# Designing a nanobody against isoprenyl transferase

The target is isoprenyl transferase from Myxococcota.

Target sequence: MNERTLPRHIAIILDGNGRWATSRGLPRTKGHESGVHKVRLAARACHERKIPVLTVYAFSAANWSRPAEEVDNLMRICREFAEDAHDELVSRGVRVVVVGDIDDEVPTATRKATERLIADTAGGTSMTLALALNYGGRRDMVNAMRAVAAQARAGLLLPEDIDPVSVRRFLSTSELPDADLVIRTGGEQRLSDFLPFEAAFAELFFTETLWPDFSEATLDDALAFYARRQRRFGRTDEQVGRTATTAEIGSI

Starting nanobody, numbered sequentially: QVQLVESGGGLVQAGGSLRLSCAASGIIISEYIMAWYRQDPGKQRALVARILTSGSTYYDDSVKGRFTISRDNAKNTVHLQMNSLKPEDTAVYYCNAQSYRSAANYWGQGTQVTVSS

A model of the two together, with the target as the first chain:
């Protein structure tokens, strides 16, 4: 698969940990523990395939409504990921960023480990790994809308100049390209507040595979799906362009 | 619009000192991980020094005891005091600001430091 058919930005919703555990007679927290290894696998697999950006939905703002023990375990797992993956991410030149309200409600130990990982990887140029921690897409959009309104009130932005580019500057994802491919494991077929602005034109790959069962084959299936969608659209453009001229690609 | 503007580079004899400054606009530097990197021709940028939002500092081993990173929050400026300079310190020095709570990452244009033997 050539680089022209590869997505620049893959975003993954990590679902199915609970069902993975209960299908094995285990507590749901064991599913989350099993699933954390797959975040590292996904990052490595994307890096090896030269995918420039991977975003993972590590902890949604809605997850605070779960039982306190489960929330505490999720926060511990986030901290342990930041500690355990550190050397590999540094050595591969992967830049780690966080999107979300990490200052709010996230335990101090998890914030410190995450800040250290961000700092130690900030010079990386081979790939960006974005961790959506305490993330809510609609909340991020509201925050961006407030920032745009403040700019307009200060005379720094005219209302008629507001467009998707100017709004994007105020999203927590401002320095990332839009998502090209959204993968959701676990069988559900919805975004669950994940990147609603950034995924507006994304291909959506939904799989029954539970997150702890995620593999390179799962990623390759999603990439094949994405490439088929791009070639199909390209052939449609070529067919219209072939009606006009057979030598032109993308001509309409 | 975010800008990071480096200054204070130049030519200096070995054993001398320089003070680099990075003036930031469009961000509040106390909310960012601020760093200095340097780049030799044909090489990747290498971390020189970093100051976390907490104020904790980190230095590459090659500059420990000779270089000091600091920030002046009132002037929104980060500094790199470079003492006991060696010819090996010759490089372009870049200021970097990385958010710890968003994907925001900014770089300055760089300032040349040349240490003559």
């Amino acid at each position: 698969m050539n680089e022209r058919t590869l997505p620049r930005h893959i975003a993954i919703i990590l679902d199915g940990n609970g069902r993975w555990a209960t299908s094995r007679g285990l507590p749901r927290t064991k599913g989350h523990e099993s699933g954390v290894h797959k975040v590292r696998l996904a990052a490595r697999a994307c890096h090896e395939r030269k995918i420039p950006v991977l975003t993972v939905y590590a902890f949604s703002a809605a997850n605070w409504s779960r039982p306190a023990e489960e929330v505490d375990n999720l926060m511990r797992i986030c901290r342990e990921f930041a500690e355990d993956a550190h050397d590999e991410l540094v050595s591969r030149g992967v830049r780690v960023v966080v999107v979300g309200d990490i200052d709010d409600e996230v335990p101090t130990a998890t914030r410190k480990a995450t800040e250290r990982l961000i700092a130690d990887t900030a010079g990386g140029t081979s790939m960006t790994l974005a961790l959506a921690l305490n993330y809510g897409g609609r909340r991020d959009m509201v925050n961006a809308m407030r920032a745009v309104a403040a700019q307009a009130r200060a005379g720094l932005l005219l209302p008629e100049d507001i467009d998707p580019v100017s709004v994007r500057r105020f999203l927590s994802t401002s320095e990332l390209p839009d998502a090209d491919l959204v993968i959701r494991t676990g069988g559900e077929q919805r975004l669950s507040d994940f990147l609603p602005f950034e995924a507006a034109f994304a291909e959506l790959f939904f799989t029954e595979t539970l997150w702890p069962d995620f593999s390179e084959a799962t990623l390759d299936d999603a990439l094949a799906f994405y490439a088929r969608r791009q070639r199909r659209f390209g052939r449609t453009d070529e067919q219209v362009g072939r009606t006009a001229t057979t030598a032109e690609i993308g001509s309409i | 619009q975010v800008q990071l503007v480096e200054s204070g580079g130049g030519l200096v004899q070995a054993g001398g000192s320089l003070r680099l400054s990075c003036a930031a606009s469009g961000i509040i530097i106390s909310e960012y991980i601020m760093a200095w990197y340097r780049q030799d021709p044909g090489k990747q940028r290498a971390l020189v020094a970093r100051i976390l939002t907490s104020g904790s500092t980190y230095y590459d081993d090659s500059v420990k005891g000779r270089f000091t990173i600091s920030r002046d929050n009132a002037k929104n400026t980060v500094h790199l005091q470079m003492n006991s300079l060696k010819p090996e310190d010759t490089a372009v020095y870049y200021c970097n600001a990385q958010s710890y709570r968003s994907a925001a990452n900014y770089w300055g244009q760089g300032t040349q430091v040349t240490v003559s033997s």

Every structure and outcome here is a computed prediction, not a laboratory measurement.

## S to E at position 102

Problem: The starting binder has no reliable placement on the target, so its CDR3 residue S102 has no known partners. How does S to E at position 102 affect recognition?

Solution: Predicted recognition suffers. The placement stays uncertain, leaving no contacts to explain why.

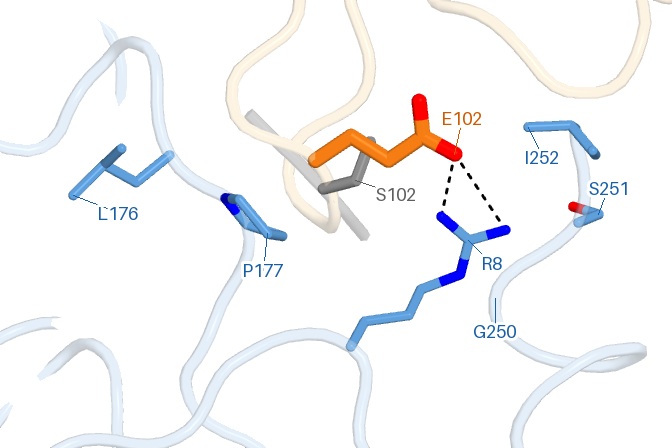
S to E at position 102 near target R8, L176 and I252, with the old binder overlaid on the new pose (old side chain gray, new orange, target blue). Here and below, any dashes link polar atoms that lie close in one sampled model; some don't hold up in repeat predictions, and the text doesn't count them.

## R to F at position 50, Q to M at position 98

Problem: Neither binder R50 (CDR2) nor Q98 (CDR3) has established contacts. Does a candidate with F and M here hold the target more tightly?

Solution: Seemingly not; its predicted grip loosens. It too lacks a dependable pose, and neither replacement can be singled out.

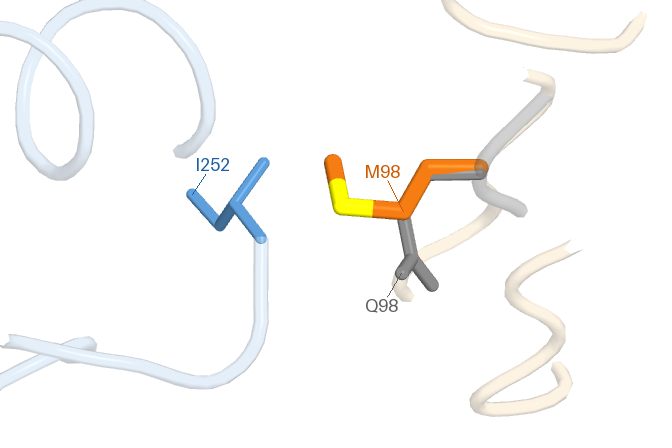
Q to M at position 98 near target I252, with the old binder overlaid on the new pose.

## R to F at position 50, L to F at position 52

Problem: The partners of binder R50 and L52, both in CDR2, are unknown. Which binds more tightly, this doubly aromatic candidate or the starting design?

Solution: The starting design, by prediction, and it remains the current lead. The added rings yield no trustworthy interface to interpret.

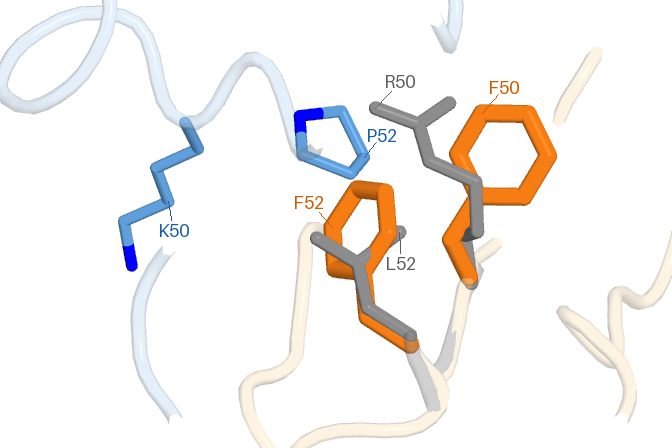
R to F at position 50 and L to F at position 52 near target K50 and P52, with the old binder overlaid on the new pose.

## Y to G at position 58, Y to F at position 100

Problem: Binder Y58 (CDR2) and Y100 (CDR3) have no defined contacts. Would G and F, respectively, make the binder better?

Solution: Probably, yes. The model now places the binder credibly, and both replacements are kept. F100 rests against target I102 and E115, while G58 makes no consistent contact. Losing the hydroxyl may suit the ring's nonpolar neighbour I102, but removing bulk at 58 could matter too.

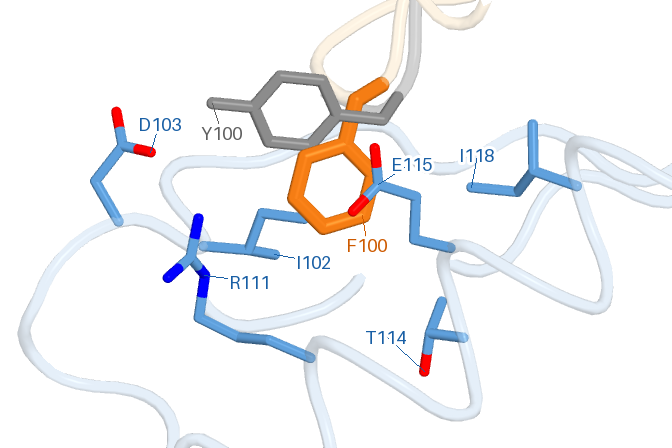
Y to F at position 100, among target I102, R111, E115 and I118.

## I to K at position 33, A to N at position 104

Problem: Binder I33 (CDR1) lies against target E115, I118 and A119, and A104 (CDR3) grazes target E175. What do K at 33 and N at 104 do to recognition?

Solution: Predicted recognition suffers greatly, and the pose becomes unreliable. Burying a charge against I118 and A119 is a plausible cause, though N104 may contribute.

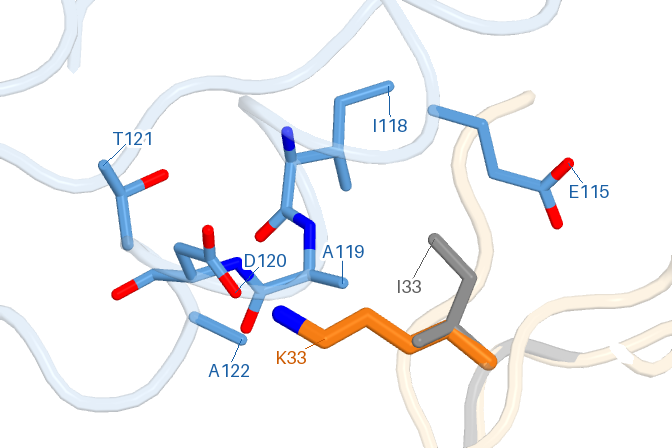
I to K at position 33 near target E115, I118 and A119, with the candidate overlaid on the earlier pose.

## R to N at position 101

Problem: Binder R101 (CDR3) skims target V98, V99, G100, D103 and S172. Does N here tighten the hold?

Solution: Seemingly not; the predicted grip stays similar, and R stays. N101 brushes much the same stretch, with target D101 and I102 in place of D103. Such light contacts probably contribute little with either side chain.

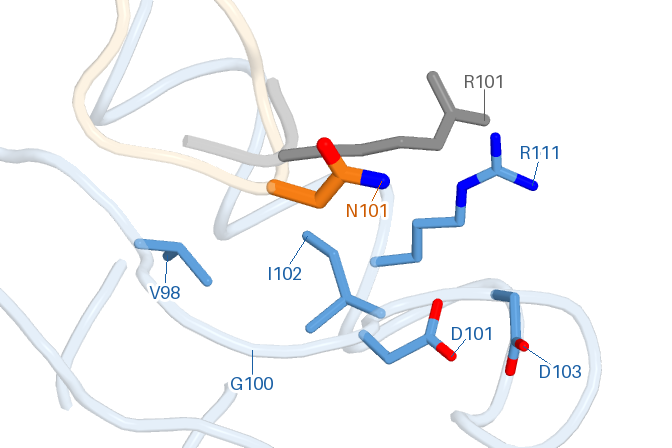
R to N at position 101, beside target V98, G100, D101, I102 and D103.

## A to R at position 104

Problem: Binder A104 only grazes target E175. Which binds more tightly, the R104 candidate or the current lead?

Solution: The candidate is predicted to, and becomes the current lead. R104 hydrogen-bonds to the backbone of target R169, F170 and L171, and binder R101 gains a backbone hydrogen bond with target G100. Arginine's long reach and multiple donors probably suit these carbonyls, anchoring CDR3.

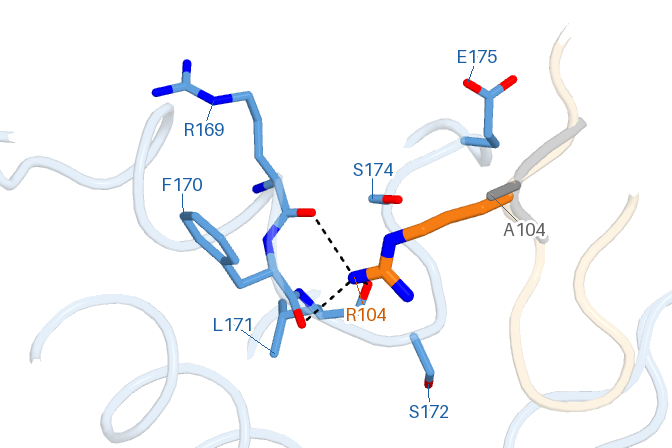
A to R at position 104, beside target R169, F170, L171 and E175.

## R to Y at position 104

Problem: Binder R104 bonds to the backbone of target R169, F170 and L171. Would Y make the binder better?

Solution: Probably not; the prediction is much worse, with no settled pose. A lone hydroxyl on a rigid ring presumably cannot reproduce arginine's bonding, and the ring may crowd a site that accepted alanine.

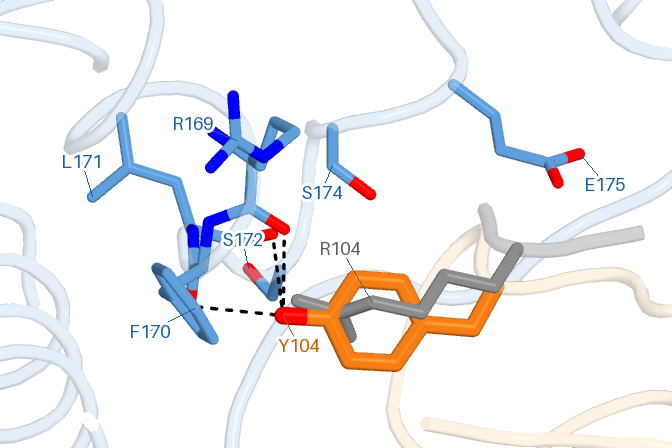
R to Y at position 104, near target R169, F170 and L171.

## L to F at position 52

Problem: Binder L52 leans on target E115. How does F, this time alone, affect recognition?

Solution: Predicted recognition suffers badly, and the placement turns uncertain. The ring may be too bulky to lie against this target helix.

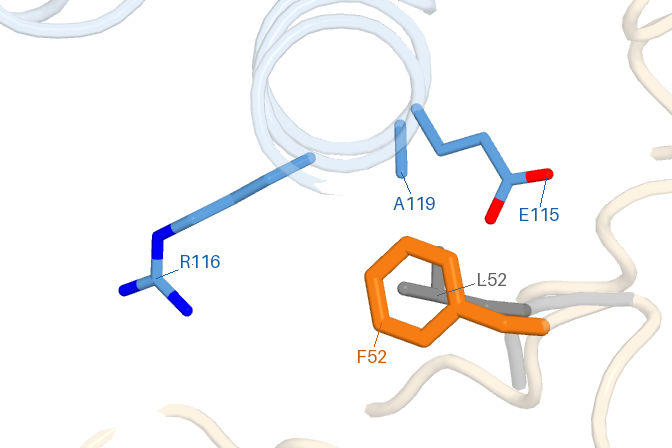
L to F at position 52, near target E115, R116 and A119.

## R to A at position 101, S to H at position 102

Problem: Binder R101 pairs backbones with target G100 and forms a salt bridge with D103. Binder S102 pairs backbones with target V98 and rests on S172. Do A101 and H102 tighten the hold?

Solution: Seemingly not; the predicted grip loosens sharply and the pose dissolves. Alanine forfeits the salt bridge, and histidine may crowd the paired backbones. Their effects cannot be separated.

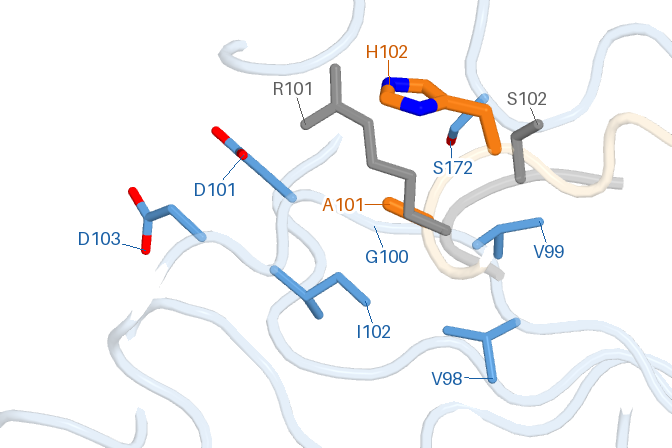
R to A at position 101 and S to H at position 102, near target V98, G100, D103 and S172.

## T to Y at position 53

Problem: Binder T53 (CDR2) nestles against target E115, hydrogen-bonding through both backbone and side chain. Which binds more tightly, the Y53 candidate or the current lead?

Solution: The current lead, by a wide predicted margin. The candidate cannot be placed reliably, probably because tyrosine carries its hydroxyl too far out to preserve that close fit.

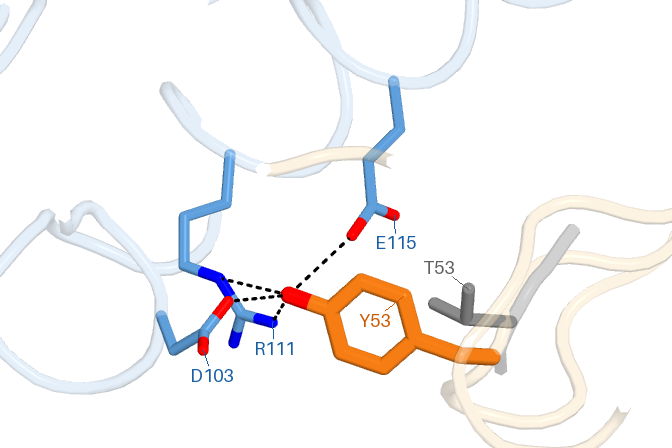
T to Y at position 53, near target D103, R111 and E115.

## S to V at position 99

Problem: Binder S99 (CDR3) lightly brushes target I118. Would V make the binder better?

Solution: Probably not; the model rates it far worse and loses the pose. So faint a contact does not explain this, though a branched side chain might distort the loop.

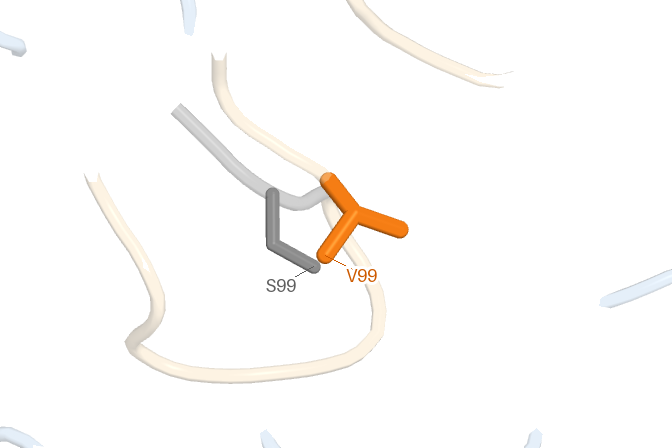
S to V at position 99, with no target residue close enough to draw.

## S to D at position 54

Problem: Binder S54 (CDR2) has no lasting contact with the target. How does D affect recognition?

Solution: Predicted recognition improves greatly, and D54 is carried forward. It only grazes target K112, but binder Y37 gains a hydrogen bond to the backbone of target A122, and binder R50 settles against target R116 and D120. Binder Q98 loses its contacts with target R95 and A122. A negative charge near K112 and R116 may help seat CDR2.

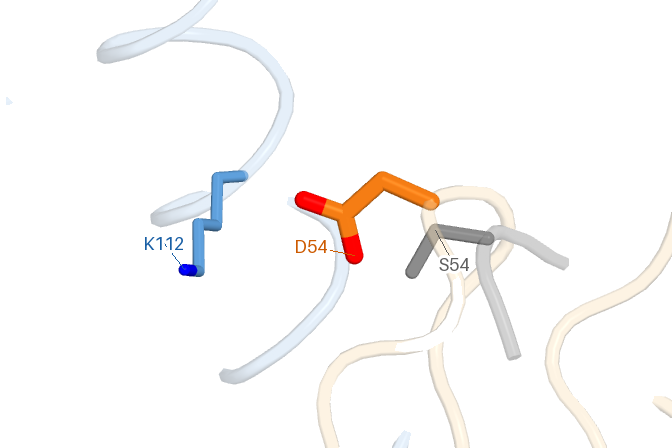
D replacing S at position 54, beside target K112.

## S to G at position 102, N to D at position 105

Problem: Binder S102 meets target V98 and S172, while N105 (CDR3) skims target R95, A122 and E175. Do G102 and D105 tighten the hold?

Solution: Seemingly not; the predicted grip is much weaker and the placement doubtful. Glycine may slacken the backbone pairing, or aspartate may repel E175; either could be responsible.

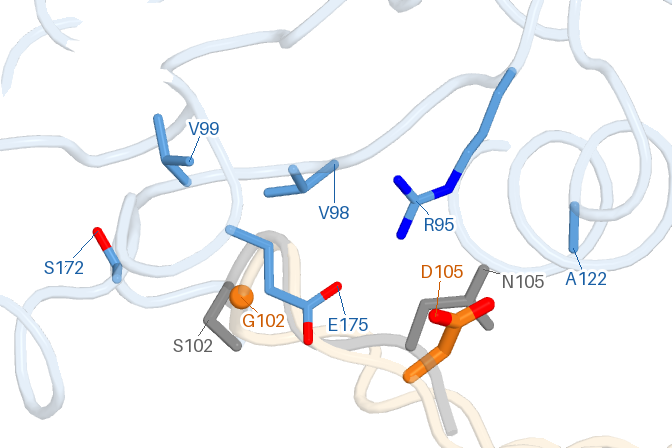
S to G at position 102 and N to D at position 105, near target R95, V98, S172 and E175.

## I to T at position 28, N to G at position 105

Problem: Binder I28 (CDR1) makes no regular contact, and N105 skims target R95, A122 and E175. Which binds more tightly, the candidate with T28 and G105 or the current lead?

Solution: The candidate, by prediction, so both replacements stay. T28 remains uninvolved and G105 just brushes target R95. Binder Q98 regains its hydrogen bond to R95 and its packing against A122, and binder F100 reaches target D103. Glycine may give CDR3 room to settle, although its effect is not isolated.

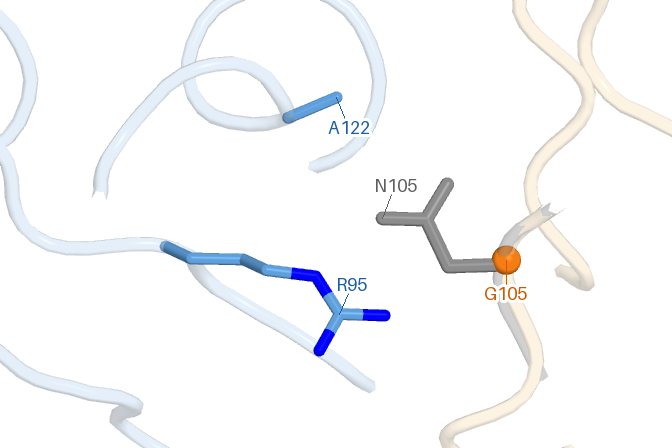
N to G at position 105, near target R95 and A122.

## I to L at position 33, S to T at position 102

Problem: Binder I33 covers target E115, I118 and A119, and S102 meets target V98 and S172. Would L33 and T102 make the binder better?

Solution: Probably not; the prediction is essentially unchanged, and neither is kept. Both retain the old contacts, as might be expected of similar side chains. Binder L52 gains target R116, while binder R50 loses packing with target D120 and F100 with target E115.

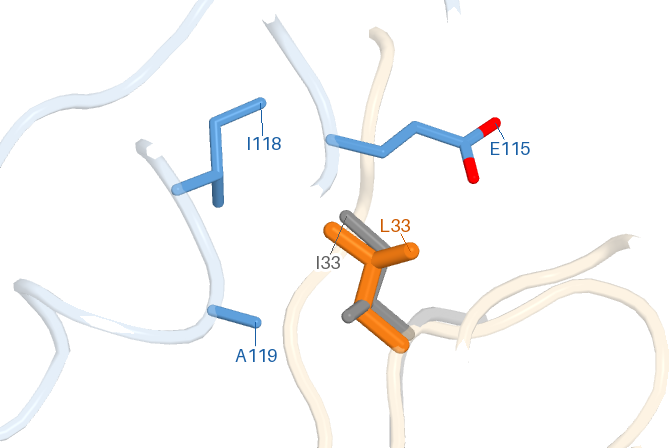
I to L at position 33, against target E115, I118 and A119.

## The resulting design

The best design carries T28, D54, G58, F100, R104 and G105. It is predicted to bind far better than the start, with a confidently modelled interface.

Final sequence: QVQLVESGGGLVQAGGSLRLSCAASGITISEYIMAWYRQDPGKQRALVARILTDGSTGYDDSVKGRFTISRDNAKNTVHLQMNSLKPEDTAVYYCNAQSFRSARGYWGQGTQVTVSS

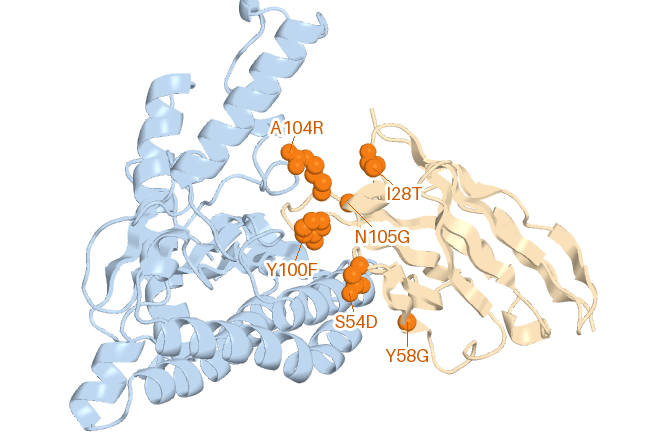
The whole final complex, with the target pale blue, the binder pale orange and side chains that differ from the start as orange spheres.

## What this target wants

Along the target helix around E115, the predictions favor compact aliphatic residues at binder positions 33 and 52, a small hydrogen-bonding T53, and an acidic D54 near target K112. Binder R50 forms a salt bridge with target D120, and framework Y37 and W107 cover target A122 and G123.

In CDR3, they favor Q98 bonding to target R95, F100 against target I102, and R104 reaching the target backbone from R169 to L171. Binder S102 and A103 pair backbones with target V98 and S172, respectively, and a small hydroxyl side chain appears to suit 102. Binder R101 forms a salt bridge with target D103, although N did about as well in an earlier lead.

The predictions argue against F at 52, Y at 53 or 104, and V at 99. Evidence against K at 33, H or G at 102 and D at 105 is less direct, since each came with another replacement.